# Residue replacements in a nanobody against cysteine-rich repeat secretory protein 43

The target is the Gnk2-homologous domain of Arabidopsis thaliana cysteine-rich repeat secretory protein 43.

Target sequence: YLHHKCSNTQGKYKQGSAFEKNLNLVLSTITSIGNFRDGFRYTEEGEDPNNVFVMFQCRGDSYWSKCPPCISTAVSGLRRRCPRNKGAIIWYDQCLLKISSVAS

Starting nanobody, numbered sequentially along the chain: DVQLVESGGGLVQPGGSLRLSCAASGFTSSNYAMSWFRQAPGKEREFIGAISGRRGITYYAVSEKGRFTISRDNSKNTLYLQMNSLRPEDTAVYYCAAGRILSRYMTEEDFDYWGQGTLVTVSS

Predicted structure:
Amino acid sequence: YLHHKCSNTQGKYKQGSAFEKNLNLVLSTITSIGNFRDGFRYTEEGEDPNNVFVMFQCRGDSYWSKCPPCISTAVSGLRRRCPRNKGAIIWYDQCLLKISSVAS
Amino acid sequence: DVQLVESGGGLVQPGGSLRLSCAASGFTSSNYAMSWFRQAPGKEREFIGAISGRRGITYYAVSEKGRFTISRDNSKNTLYLQMNSLRPEDTAVYYCAAGRILSRYMTEEDFDYWGQGTLVTVSS
């Protein structure tokens, strides 16, 4: 763990909301089993106003076998450190994970 | 029922241009990464490039030399491939594909849905 940032401007979501369901889907998709050939993954779900955008970046000089453990750690860390935030970013030594409610 | 249907293929002279379309139905394609592949006779399917859903981020294969442009119109659930300066080596079946994850280096296994292809023939 290095750092995290919770977005105050994007607001929070409620338990059981459409945003939460879409967030759970994108986090499951981004952690899915597969090759991390370039260490970058992007996925999205939902429609306005419940869009969720997720970006994951492993370090380019890392062994790709270290990306799956890091993405799992980052998902858990982001939920713990930015509870119910619609936007957040978290950094670890080997990777970063960003969620957002806005396309940027 | 999910369908991807390519169109716009045909016979074209070297140096010519052609625009391919891929119509998506049975799902909302706006959140999917979409891609073009091609397969020449006797060769493996080759990644051409991909585009993200709502953000419109594009990635092209390293071997692509700027002759091809990928775009999409989410209001029509349609993906496009603009091909310019066509050469006989571009003769292939062109495939549309859709998947949930966008990466910079993609292969066939990254995509969940595939079209049946449209034939492009470039000959003098």
């Amino acid at each position: 763990y290095l750092h995290h940032k919770c977005s105050n401007t994007q607001g929070k979501y409620k338990q059981g909301s459409a945003f939460e369901k879409n967030l759970n889907l994108v986090l499951s998709t981004i952690t899915s089993i597969g090759n991390f050939r370039d260490g970058f993954r992007y996925t999205e779900e939902g429609e306005d106003p419940n869009n969720v955008f997720v970006m994951f970046q492993c370090r380019g000089d890392s062994y790709w076998s270290k990306c799956p453990p890091c993405i799992s750690t980052a998902v858990s860390g982001l939920r713990r450190r930015c509870p119910r935030n619609k936007g957040a970013i978290i950094w670890y030594d080997q990777c970063l994970l960003k969620i957002s409610s806005v396309a940027s | 029922d999910v369908q991807l249907v390519e169109s716009g293929g045909g016979l074209v002279q070297p140096g010519g241009s052609l625009r391919l379309s891929c119509a998506a139905s049975g799902f909302t394609s706006s959140n999917y990464a979409m891609s073009w592949f091609r397969q020449a006779p006797g060769k493996e399917r080759e990644f051409i490039g991909a585009i993200s859903g709502r953000r419109g981020i594009t990635y092209y294969a390293v071997s692509e030399k700027g002759r091809f442009t990928i775009s999409r119109d989410n209001s029509k659930n349609t993906l496009y491939l603009q091909m310019n300066s066509l050469r006989p080596e571009d003769t292939a079946v062109y495939y549309c594909a859709a998947g949930r994850i966008l990466s910079r280096y993609m292969t066939e296994e990254d995509f969940d849905y595939w079209g049946q292809g449209t034939l492009v023939t470039v000959s003098s």

All structures and binding outcomes here are computed predictions, and none has been checked by experiment.

## Round 1: Y105→E

The nanobody's Y105, in CDR3, rests against target D38. Replacing it with glutamate is predicted to strengthen binding, and this variant becomes the current lead.

E105 hydrogen-bonds through its backbone to target R37 and D38. Since these bonds use the main chain, the gain may come from how the loop settles rather than from the added charge.

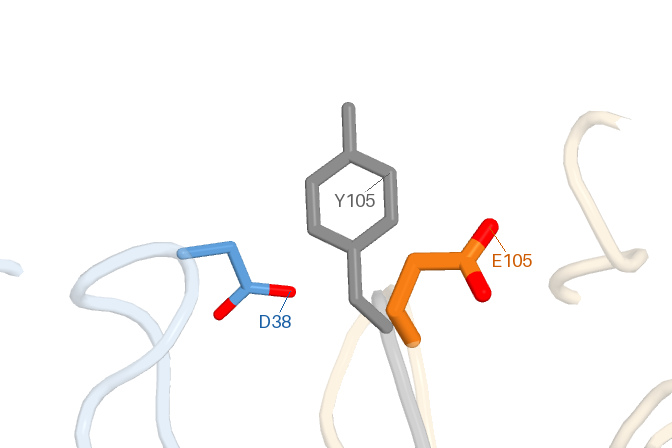
Y105→E beside target D38, with the old side chain in gray, the new one in orange and the target in blue. Here and below, any dashes link polar atoms that lie close in one sampled model; a bond that most other predictions lack is treated as absent in the text.

## Round 2: F111→A

F111, also in CDR3, has no lasting contact with the target. With alanine there, predicted affinity is slightly higher, so the replacement is kept.

A111 makes no steady contact either, but its neighbors change partners. Binder E109 and D110 engage target N35, while the D110 salt bridge and E105 hydrogen bond to target R37 disappear, as does the bond from binder S103 to target F40. Removing the ring probably lets CDR3 sit a little differently.

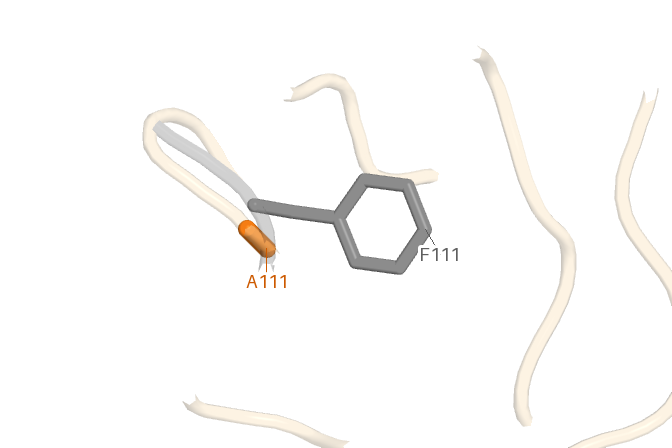
F111→A, with no target residue near enough to draw.

## Round 3: T28→L and I57→L

T28 in CDR1 has no steady partner, while I57 in CDR2 lies against target Y42. Turning both into leucine is expected to hurt, and the current lead stands.

L57 still meets Y42, L28 reaches target E47, and binder R55 bonds to the backbone of target S104. However, binder N31 loses target E44 and G46, and R55 loses target F53. Those losses may outweigh the gains, though this round cannot separate the two replacements.

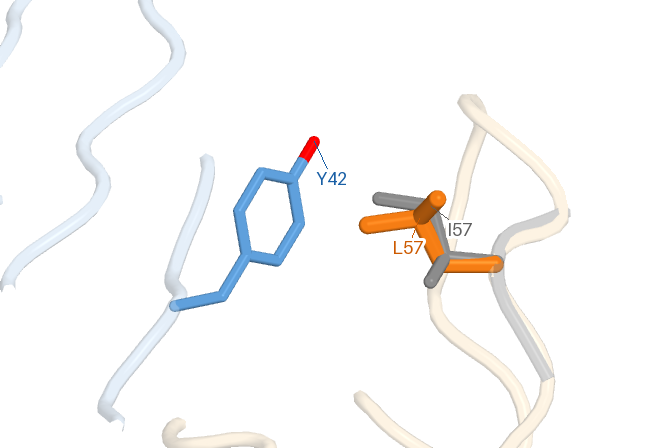
I57→L beside target Y42.

## Round 4: R55→G

R55 in CDR2 touches target Y42, F53 and A103 and hydrogen-bonds to the A103 backbone. Cutting it back to glycine leaves predicted affinity about the same, and the current lead keeps its arginine.

G55 gives up those contacts, and binder N31 loses target E44 and G46. Meanwhile, binder R54 gains a salt bridge to target E44 and a hydrogen bond to target N51, which may compensate.

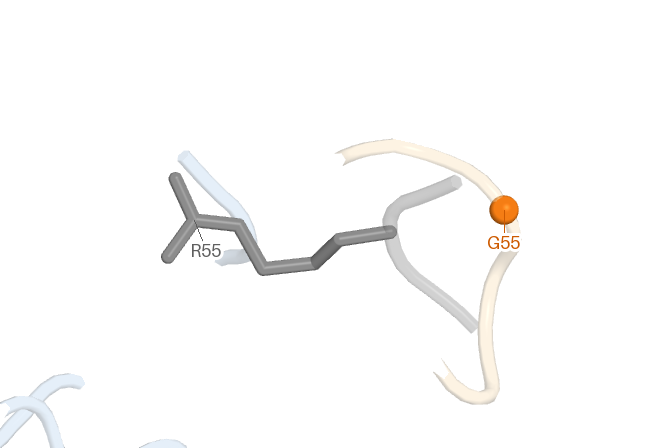
R55→G, with the old binder overlaid on the new pose and no target residue close enough to draw.

## Round 5: N31→Y

In CDR1, N31 sits against target E44 and E45 and hydrogen-bonds to the G46 backbone. Tyrosine here is predicted to weaken binding and is dropped.

Y31 lies along target E45, G46 and E47, with a hydrogen bond to E47 in place of the one to G46. Elsewhere, binder R55 loses target Y42 and F53, and binder E109 loses target N35. The bulky ring may nudge the whole nanobody, costing contacts far from the replacement.

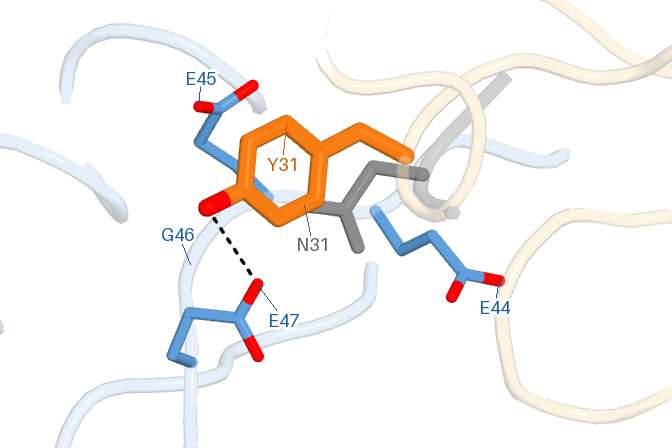
N31→Y with target E44, E45, G46 and E47.

## Round 6: E105→K

In the current lead, the backbone of E105 bonds to target N35 and D38. Reversing its charge with lysine makes little difference to predicted binding, so glutamate stays.

K105 forms the same backbone bonds. That suggests the target mainly engages the main chain here and cares little about the side chain's charge.

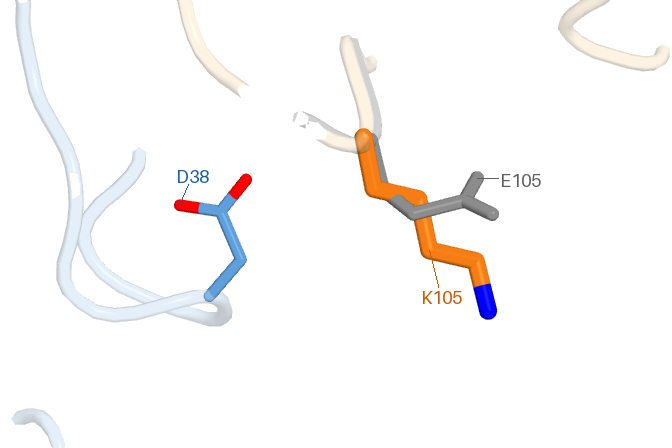
E105→K beside target D38.

## Round 7: R54→S and L102→M

R54 in CDR2 touches target E44 and E47 and hydrogen-bonds to E44 and G46. L102 in CDR3 leans on target Y42, and their backbones are hydrogen-bonded. With serine at 54 and methionine at 102, predicted affinity is lower, and neither is kept.

S54 bonds to E44 but no longer reaches G46 or E47. M102 preserves the leucine's contacts, yet binder S52 and R55 come away from target Y42. New hydrogen bonds elsewhere apparently do not offset the looser fit around that ring. Either replacement could contribute.

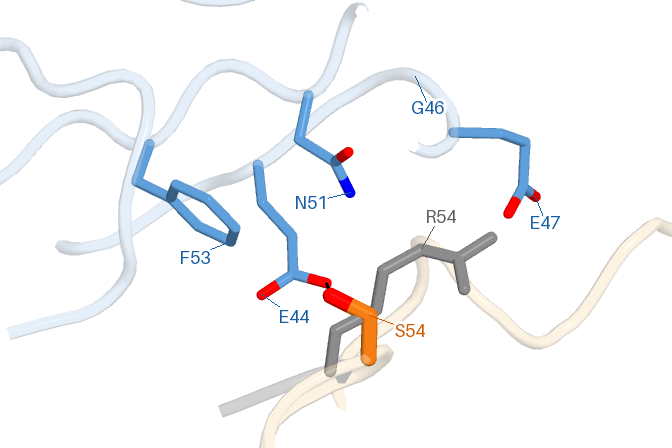
R54→S with target E44, G46, E47, N51 and F53.

## Round 8: I101→E

I101 in CDR3 nestles against target T29 and R41. Glutamate in its place is predicted to weaken binding sharply, so isoleucine remains.

The variant cannot be placed reliably on the target, which leaves no new contacts to interpret. A salt bridge with R41 might look attractive, but isoleucine probably covers the nonpolar parts of T29 and R41, where burying a carboxylate would be costly.

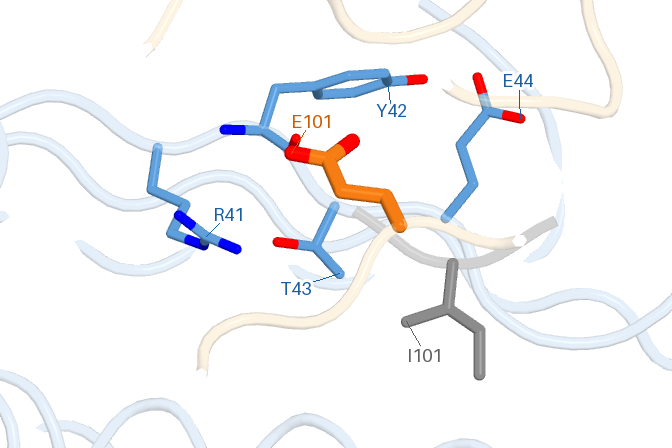
I101→E, with the old binder overlaid on the new pose, near target R41, Y42, T43 and E44.

## Round 9: R55→K and E105→Y

Binder R55 contacts target Y42, F53 and A103, and the E105 backbone bonds to target N35 and D38. Lysine at 55 plus the original tyrosine at 105 is expected to be roughly neutral. The current lead is unchanged.

K55 keeps Y42 and A103 and trades F53 for target S104. Y105 retains the backbone bonds and touches target R37. Tyrosine can evidently support those bonds too, so glutamate's earlier advantage may depend on the surrounding sequence, or the two replacements may cancel.

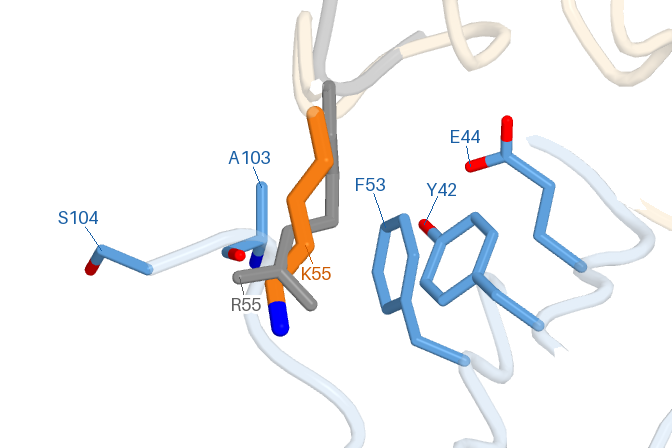
R55→K with target Y42, E44, F53, A103 and S104.

## Round 10: Y59→M and E109→L

Y59 in CDR2 rests on target F40, and E109 in CDR3 on target N35. With methionine and leucine respectively, predicted affinity hardly moves, and the pair is not adopted.

M59 still covers F40, suggesting that a flexible hydrophobic chain can stand in for the ring. L109 has no steady partner, and binder N31 loses target E44, E45 and G46. The contacts do not explain why these losses cost so little.

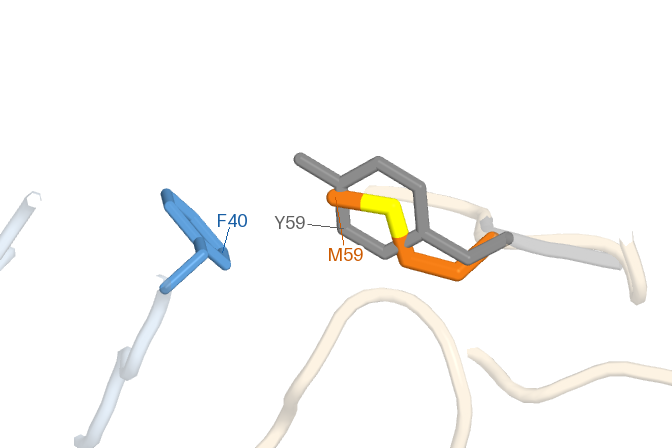
Y59→M beside target F40.

## Round 11: L102→M

Binder L102, which meets target Y42 with both side chain and backbone, now becomes methionine on its own. This is expected to hurt, and leucine stays.

M102 keeps both interactions and CDR2 gains hydrogen bonds, but binder E109 and D110 lose contacts with target N35. Branched leucine may seat CDR3 better than the more flexible methionine does. This replacement could also account for round 7, leaving the effect of R54→S unresolved.

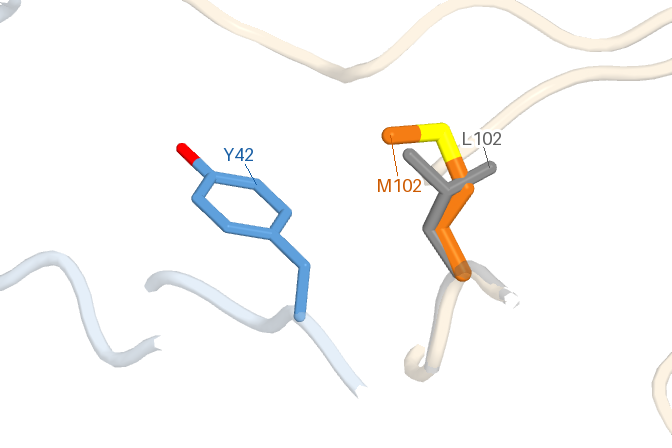
L102→M beside target Y42.

## Round 12: G56→K and I57→L

In CDR2, G56 has no steady target contact and I57 touches target Y42. With lysine and leucine there, predicted affinity is higher, and both enter the current lead.

L57 still touches Y42 and K56 finds no lasting partner, so the contacts do not explain the gain. Replacing glycine may stiffen the loop, a positive charge may suit the target's acidic E44 to E47 stretch, or leucine may fit the ring better. Neither replacement is tested alone, so the credit goes to the pair.

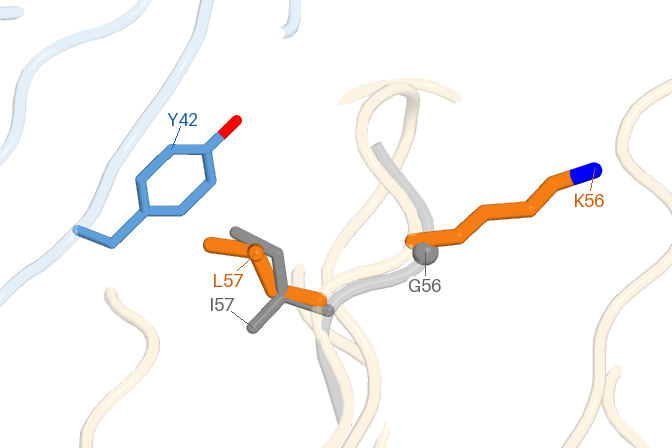
G56→K and I57→L with target Y42.

## Round 13: T28→L

T28 in CDR1 still makes no steady contact in the current lead. Leucine here leaves predicted binding essentially unchanged and is not carried forward.

L28 also stays free of the target. Binder R54 gains a salt bridge to target E47 and binder T107 meets target R37, while binder R100 loses its bond to the target E44 backbone. Since this variant contains both leucines from round 3, that setback probably depends on context, with glycine at 56 then and lysine now.

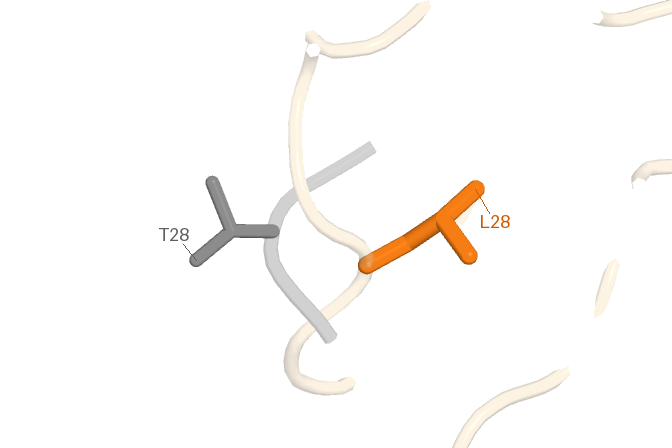
T28→L, with no target residue near enough to draw.

## Round 14: R55→G

Binder R55, now next to K56, still contacts target Y42, F53 and A103. Glycine again gives about the same predicted affinity, so the current lead holds.

G55 has no steady contact, and binder N31 again loses target E44 and G46. Binder R54 forms a salt bridge with E44 and bonds to target N51, while binder K56 reaches A103. The neighbors seem able to cover for the missing arginine.

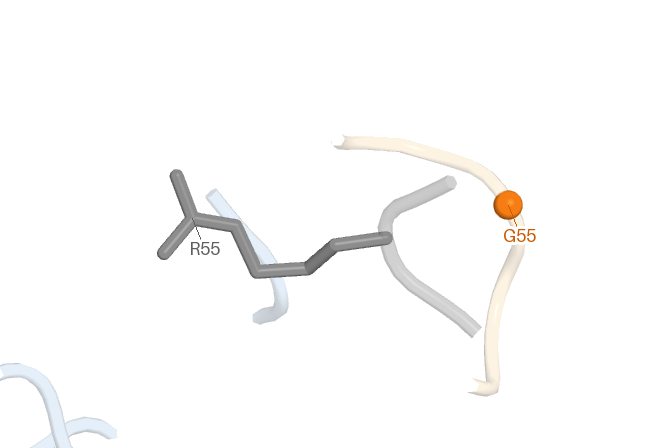
R55→G, with the old binder superimposed on the new pose and no target residue within drawing range.

## The resulting design and what the target favors

The best design carries Y105→E, F111→A, G56→K and I57→L. It is predicted to bind far better than the starting nanobody, and its interface is modelled with confidence.

Final sequence: DVQLVESGGGLVQPGGSLRLSCAASGFTSSNYAMSWFRQAPGKEREFIGAISGRRKLTYYAVSEKGRFTISRDNSKNTLYLQMNSLRPEDTAVYYCAAGRILSREMTEEDADYWGQGTLVTVSS

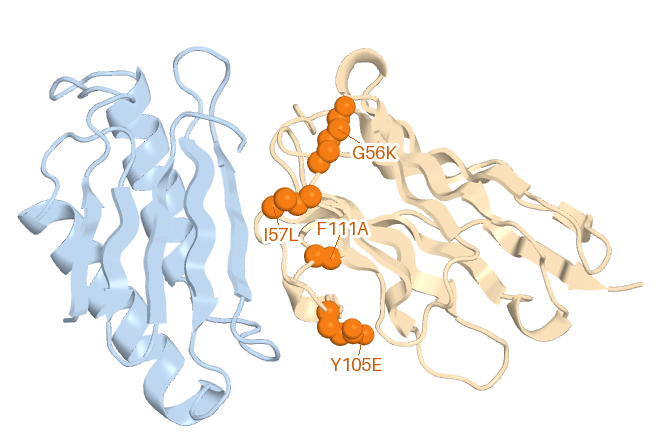
The whole final complex, with the target in pale blue, the binder in pale orange and the side chains that differ from the start as orange spheres.

The predictions favor a CDR3 that lays its backbone along the target's F40 to E45 strand and anchors there with branched hydrophobic side chains: binder I101 against target T29 and R41, and binder L102 against target Y42. On either side, binder R100 forms a salt bridge with target E45 and binder R104 meets target D38, F40 and Q57, though neither arginine is varied. Small, polar N31 suits the target's E44 to G46 stretch, while binder L57 and Y59 offer nonpolar surface to target Y42 and F40.

Around this core, the predictions favor binder K56 and L57 together and, slightly, alanine at 111. Binder position 55 is tolerant despite its contacts, and 105 accepts either charge, probably because it works through its backbone. The replacements to avoid are a bulky tyrosine at 31, methionine at 102 and, above all, glutamate at 101.